# A minibinder for a DUF1330 domain-containing protein

This site on a DUF1330 domain-containing protein poses a mixed chemical problem: nonpolar side chains cover its strands, while backbone polar groups and charged residues lie nearby. A 63-residue helical minibinder has to fit against both kinds of surface.

Target sequence: MKGYWLILKAEVSDQEAQAKYNRLWRPIEERYEARINPTKVPPLLVEVRDAPHVIVVEFPSPEAAKACYEDSDYQEARRVALRAAPRELMILQGDLG

Starting binder: HLSKEEEEQLKRLREIGKLIIENFPELTRKQKERIIDALELNEDGIFGEEISKYIKKLEKLMN

Modelled complex:
Amino acid sequence: MKGYWLILKAEVSDQEAQAKYNRLWRPIEERYEARINPTKVPPLLVEVRDAPHVIVVEFPSPEAAKACYEDSDYQEARRVALRAAPRELMILQGDLG
Amino acid sequence: HLSKEEEEQLKRLREIGKLIIENFPELTRKQKERIIDALELNEDGIFGEEISKYIKKLEKLMN
């Protein structure tokens, strides 16, 4: 049983904030053994404006997914990510393989 | 006939679809509606028929 974040993210409107988030995320990713898009989500929408970008993050356990979200370093990074683009995050569990 | 890249994308869509279906009962109604809305925006794309199948299945799982 693994943990997952399903993220529905709007188009990035602040590239500098996105870059800062990517830098803040790097050590958090390592800390929780997270894998971004372990199954690449296809670019499904070519001609529809404002369609969400789908991001999947895999964690070793449901507890790790929850702990990562509650991590104070992640919460700081999240505030930066929200400047880059609005997003919704859902914590799921399962096993994609 | 799908390209190699398109076959990998379809496999990934199916894997994410499975994850969504397995968790769908545990989601709030707003989250369920948000997922269906996102899928509906993709029905006119390359995998529209597969996406329509997922939408129908998820609509049956709405309360």
């Amino acid at each position: 049983m693994k943990g997952y974040w399903l993220i529905l993210k709007a188009e990035v409107s602040d590239q500098e904030a996105q870059a800062k988030y990517n830098r803040l995320w790097r050590p958090i990713e390592e800390r929780y053994e997270a894998r971004i898009n372990p199954t690449k989500v296809p670019p499904l929408l070519v001609e529809v404006r404002d369609a969400p970008h789908v991001i999947v993050v895999e964690f070793p356990s449901p507890e790790a997914a929850k702990a990562c979200y509650e991590d104070s370093d992640y919460q700081e990074a999240r505030r930066v990510a929200l400047r880059a683009a609005p997003r919704e995050l859902m914590i799921l569990q399962g096993d994609l393989g | 006939h799908l390209s190699k890249e398109e076959e990998e994308q379809l496999k990934r869509l199916r894997e994410i679809g499975k994850l969504i279906i397995e968790n769908f009962p545990e989601l709030t109604r707003k989250q369920k509606e948000r997922i269906i809305d996102a899928l509906e925006l993709n029905e006119d794309g390359i995998f529209g028929e597969e996406i329509s199948k997922y939408i129908k299945k998820l609509e049956k799982l709405m309360n």

However plausible they look, all structures and binding effects here are computed rather than measured. Each mutant is built on the current lead, initially the starting binder, and its mutations carry forward only if it becomes the lead.

## The strand surface

R34P+I35V alters binder helix 2, where Arg34 touches target Leu8 and forms a salt bridge with target Glu88, and Ile35 rests on target Leu6 and Met90. Per the model, binding falls sharply relative to the current lead. No reliable pose emerges. Proline may distort the helix as well as removing the charge, but the shorter valine could contribute.

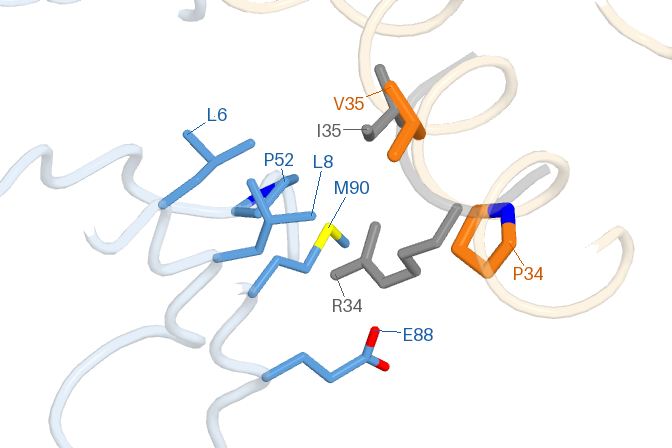
R34P+I35V overlaid on the earlier pose, with old side chains gray, new ones orange, and target residues including Leu6, Leu8, Glu88 and Met90 blue. Only one of the repeated predictions is pictured each time, with dashes for its possible hydrogen bonds; the description keeps to bonds found in a majority of the models.

L19D+L41E replaces Leu19 in helix 1, which sits against target Tyr4, Leu92 and Leu96, and Leu41 in helix 2, which meets target Ala51. This mutant is expected to bind far less tightly than the current lead. It cannot be placed with confidence, plausibly because carboxylates are costly to bury against nonpolar groups.

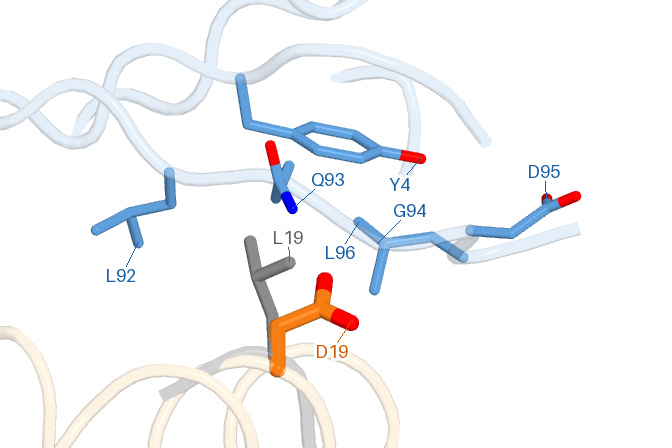
L19D overlaid on the earlier pose beside target Tyr4, Leu92 and Leu96.

## Around target Pro52

R12E+N42R changes Arg12 in helix 1, touching target Thr39 and Lys40, and Asn42 in helix 2, which contacts target Leu44 and Leu45 and hydrogen-bonds to the latter's backbone. Carrying both, the binder is predicted to be much stronger, and it becomes the current lead. Glu12 keeps the contact with target Thr39, Arg42 reaches target Val48 and bonds to the Pro52 backbone, and binder Ala38 gains target Leu8. Arginine's reach and reduced repulsion near target Lys40 may both help.

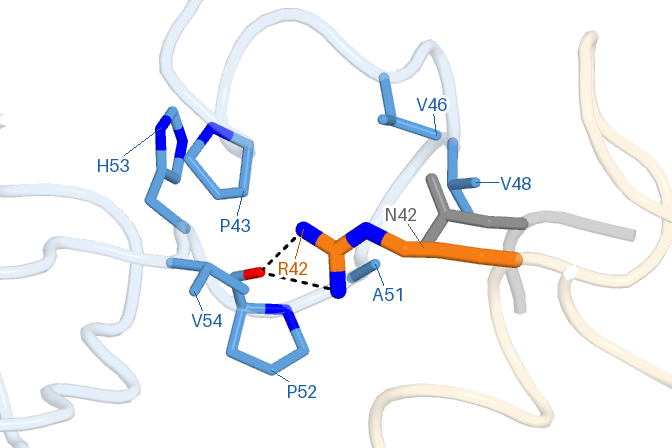
N42R among target Val48, Ala51 and Pro52.

R34A+R42Q replaces the arginines that engage target Glu88 and Pro52. In predicted binding, it underperforms the current lead. Ala34 touches target Glu88 without a salt bridge, and Gln42 only grazes target Leu44, Val46 and Ala51. The lost polar interactions apparently outweigh a new hydrogen bond from binder Glu12 to the target Val41 backbone.

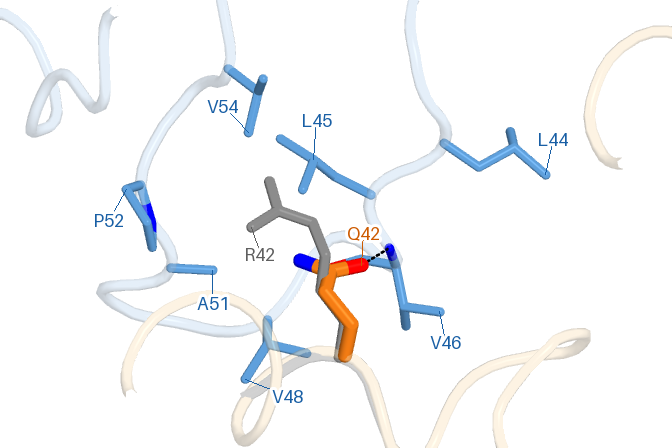
R42Q near target Leu44, Val46 and Ala51.

E12N+R42H exchanges Glu12, against target Thr39, and Arg42, against target Val48 and Pro52. Modelled binding moves downward from the current lead. The pose shifts and Asn12 scarcely reaches target Thr39, while His42 contacts target Leu45 and Ala51 and retains the Pro52 hydrogen bond. That bond alone therefore seems insufficient.

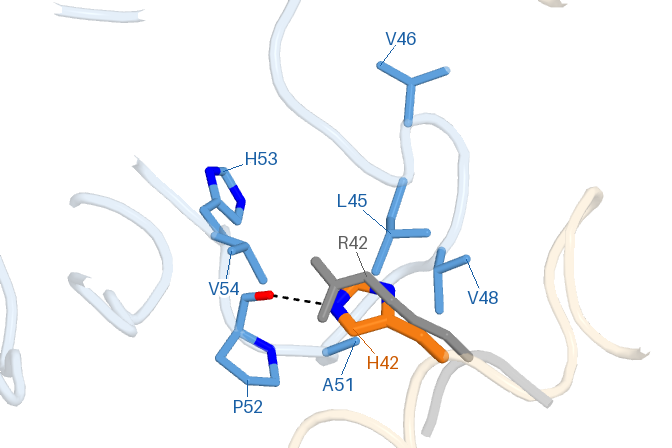
R42H beside target Leu45, Ala51 and Pro52.

R34K+L41P changes the salt-bridge partner of target Glu88 and the leucine on target Ala51. By calculation, it should bind less tightly than the current lead. Lys34 touches target Glu88 without bridging, and Pro41 skims target Glu47, Val48 and Arg49. The shifted binder gains contacts with target Leu44 and Arg49, but its Ile20 leaves target Leu6 and its Arg42 loses the backbone bond. Proline straining helix 2 is a likely cause.

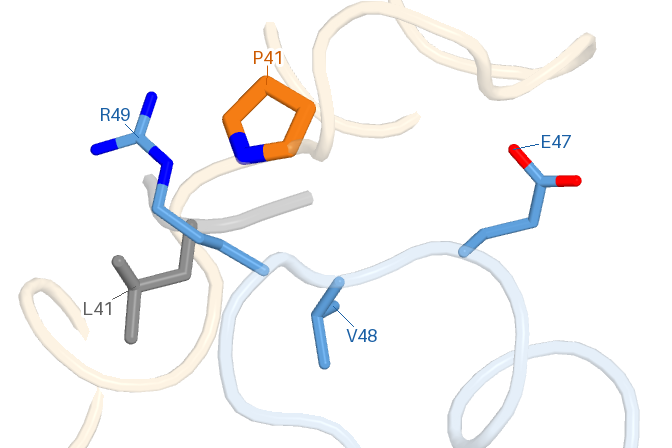
L41P near target Glu47, Val48 and Arg49, with the old binder overlaid on the new pose.

## The target's C-terminal stretch

E15Y+L19Y puts tyrosines in helix 1 at Glu15, which brushes target Leu96, and Leu19, on target Tyr4, Leu92 and Leu96. The result is predicted to be a much weaker binder than the current lead. No dependable pose is found; the space around binder position 19 may be too tight for the ring.

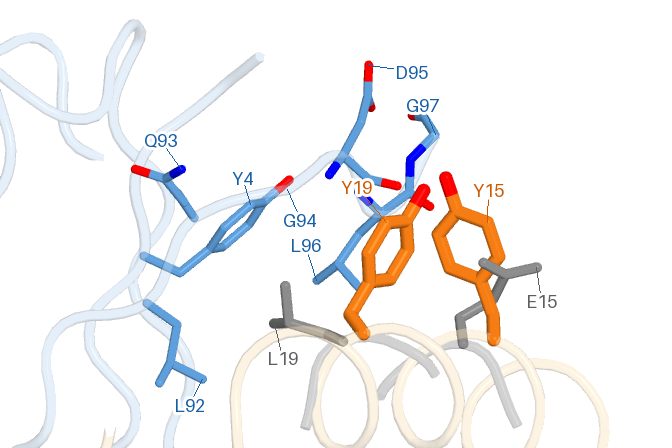
E15Y+L19Y overlaid on the earlier pose near target Tyr4, Leu92 and Leu96.

Q31L+I51A alters Gln31 in helix 2, lying on target Met90, and Ile51 in helix 3, which has no steady target contact. Its computed binding falls far short of the current lead, and its placement is uncertain. Alanine might weaken the binder's own core, or the glutamine's polar end might matter.

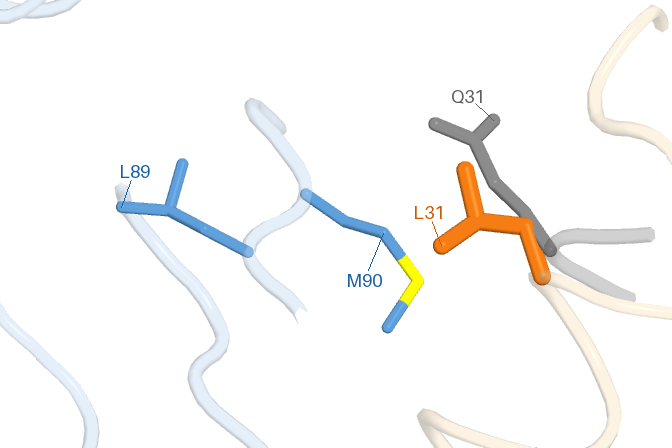
Q31L overlaid on the earlier pose beside target Leu89 and Met90.

Q9I+L19V+I20W changes three helix 1 residues: Gln9, now without a stable target contact, Leu19, in the target's Tyr4 patch, and Ile20, on target Leu6. Per the model, binding drops steeply from the current lead. With no trustworthy pose, one can only infer that valine underfills its space or tryptophan crowds the strands.

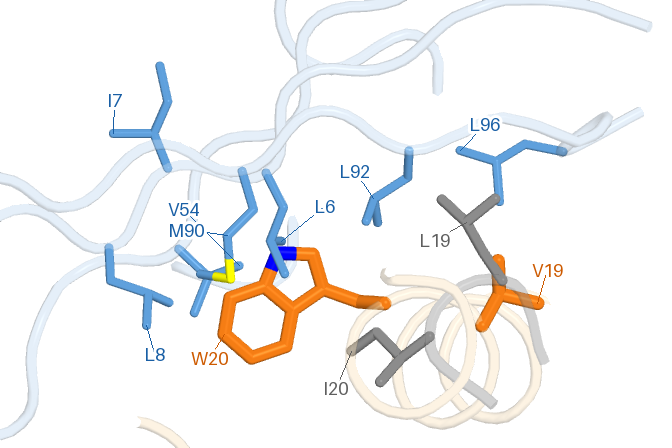
L19V+I20W overlaid on the earlier pose near target Leu6, Met90 and Leu92.

E15K+Y54L replaces Glu15, at the edge of target Leu96, and Tyr54 in helix 3, which makes no lasting target contact. It is expected to bind more tightly and becomes the current lead. Lys15 now lies against target Leu96, while Leu54 stays off the interface. Lysine's methylene chain may extend the nonpolar contact, though an indirect effect of Leu54 is possible.

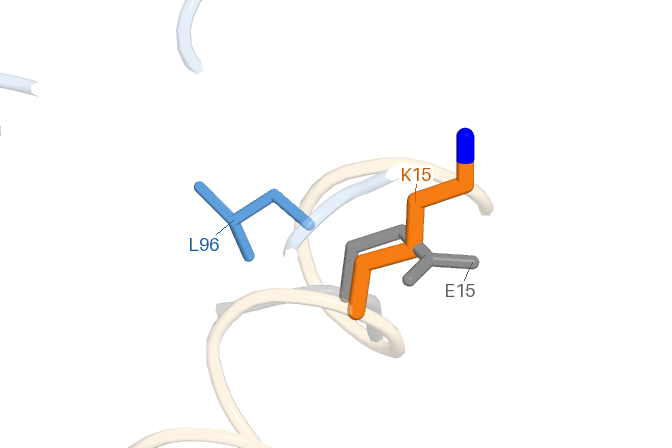
E15K beside target Leu96.

N23G+K30R changes Asn23 in helix 1, which touches target Leu92 and hydrogen-bonds to the Gln93 backbone, and Lys30 in helix 2, barely reaching target Glu88. With these mutations, the binder is predicted to be far weaker than the current lead. Gly23 only grazes target Leu92, and Arg30 remains marginal. The lost hydrogen bond and glycine's flexibility are the likelier explanations.

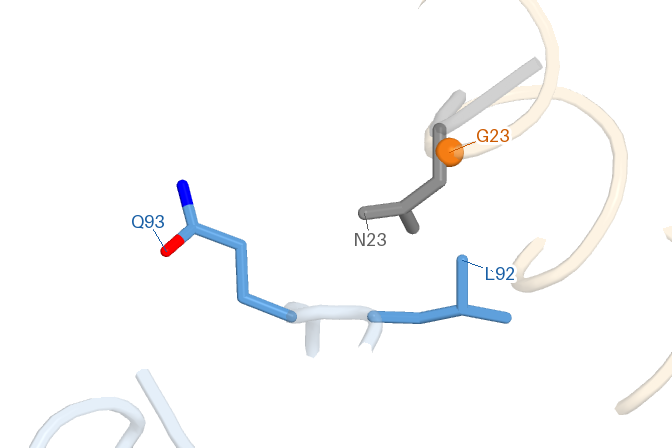
N23G beside target Leu92 and Gln93.

## Along binder helix 2

E5L+L41F replaces Glu5 in helix 1, with no steady target partner, and Leu41, on target Ala51. In modelled binding it roughly matches the current lead, which is retained. Leu5 meets target Val41, and Phe41 spreads across target Asp50, Ala51 and Pro52. The contacts do not explain why this extra coverage brings no clear gain.

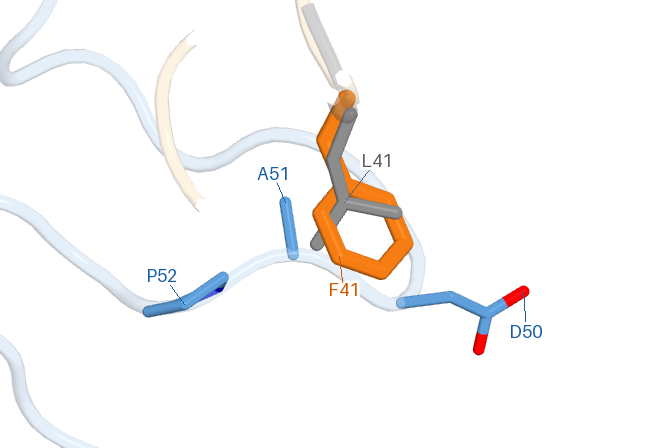
L41F against target Asp50, Ala51 and Pro52.

E22D+K30R+R34K changes Glu22, off the interface in helix 1, plus Lys30 and Arg34, which respectively brush and rest against target Glu88. Computed binding moves upward, making this the current lead. Arg30 forms a salt bridge with target Glu88, Lys34 lies alongside that glutamate, and Asp22 makes no steady contact. The bridge plausibly helps, but it seems to depend on context, since Arg30 does not form it in N23G+K30R.

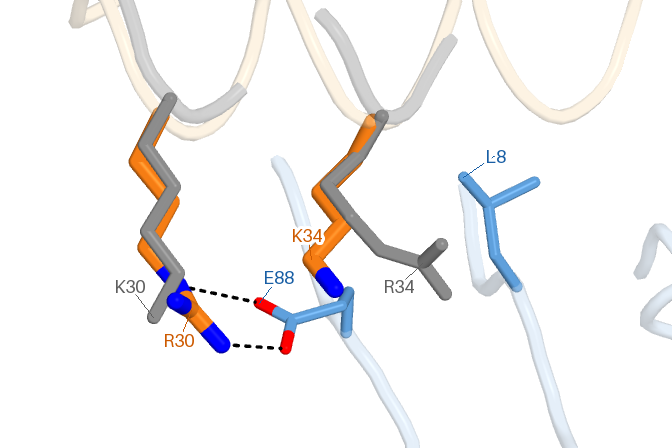
K30R+R34K near target Leu8 and Glu88.

E8W+R42L alters Glu8 in helix 1, which skims target Val41, and Arg42, bonded to the target Pro52 backbone. According to the prediction, it should bind less tightly than the current lead. Trp8 meets target Lys40, Leu42 contacts target Leu45, Val48 and Ala51, and binder Gln9 and Ile46 gain target Pro42 and Leu44, respectively. Added packing apparently fails to replace arginine's charge and hydrogen bond.

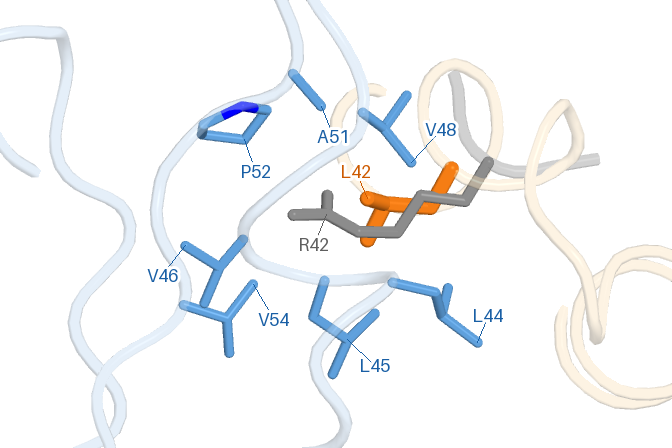
R42L among target Leu45, Val48 and Ala51.

L27M+K34P+R42K changes loop residue Leu27, lightly touching target Met90 and Leu92, Lys34 on target Glu88, and Arg42 at target Pro52. Carrying these, the binder is modelled as much weaker than the current lead. Met27 and Pro34 only brush target Leu92 and Leu8, respectively. Lys42 keeps the backbone bond and binder Ile16 gains target Leu44, but binder Arg30 loses its salt bridge, perhaps because proline disturbs helix 2.

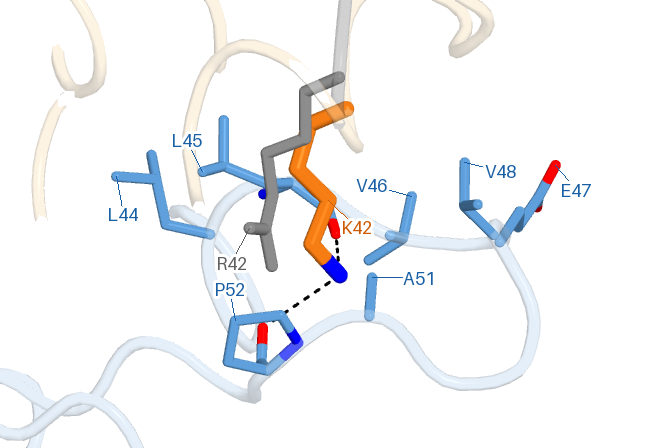
R42K near target Val48, Ala51 and Pro52.

Q31L+R42H replaces Gln31, on target Met90, and Arg42, bonded to target Pro52. Its predicted binding trails the current lead by a wide margin. Leu31 still touches target Met90, while His42 contacts target Leu45 and bonds to its backbone instead. These contacts hardly explain so large a loss, although each mutation also appears in an earlier unfavorable pair.

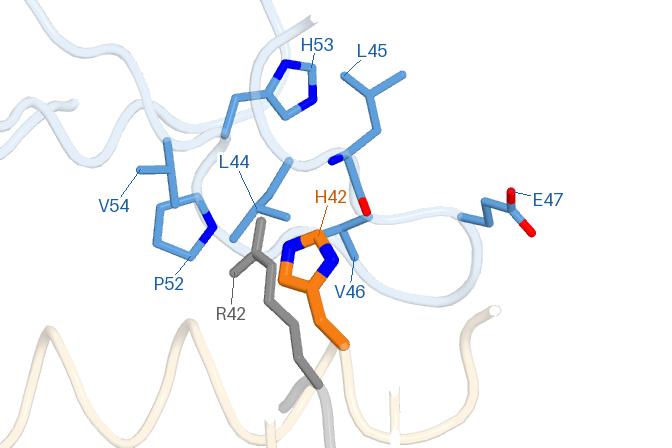
R42H near target Leu44, Leu45 and Pro52.

## The whole interface

The best design carries R12E+N42R, E15K+Y54L and E22D+K30R+R34K. It is predicted to bind far better than the start, with a confidently modelled interface.

Final binder: HLSKEEEEQLKELRKIGKLIIDNFPELTRRQKEKIIDALELREDGIFGEEISKLIKKLEKLMN

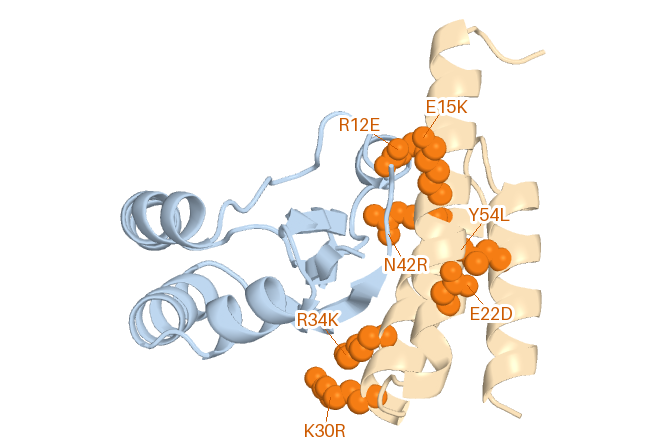
The final complex, with the target pale blue, the binder pale orange, and side chains that differ from the start as orange spheres.

The predictions favor an aliphatic center on the binder: Leu19 against target Tyr4, Leu92 and Leu96, Ile16 on target Pro43 and Leu96, Ile20 and Ile35 over target Leu6, and Ala38 on target Leu8. Nearby, binder Lys15 covers target Leu96 and binder Gln31 covers target Met90, while position 41 appears to accept leucine or phenylalanine.

Around this center they favor well-placed polar groups: binder Asn23 for the target Gln93 backbone, binder Arg42 for the target Pro52 backbone, and binder Arg30 with Lys34 beside target Glu88.

Because mutations come in groups, individual preferences remain inferences. Within that limit, the predictions argue against proline in helix 2, glycine at 23, leucine at 31, charged, aromatic or shorter replacements for Leu19, and trading Arg42 for more nonpolar contact.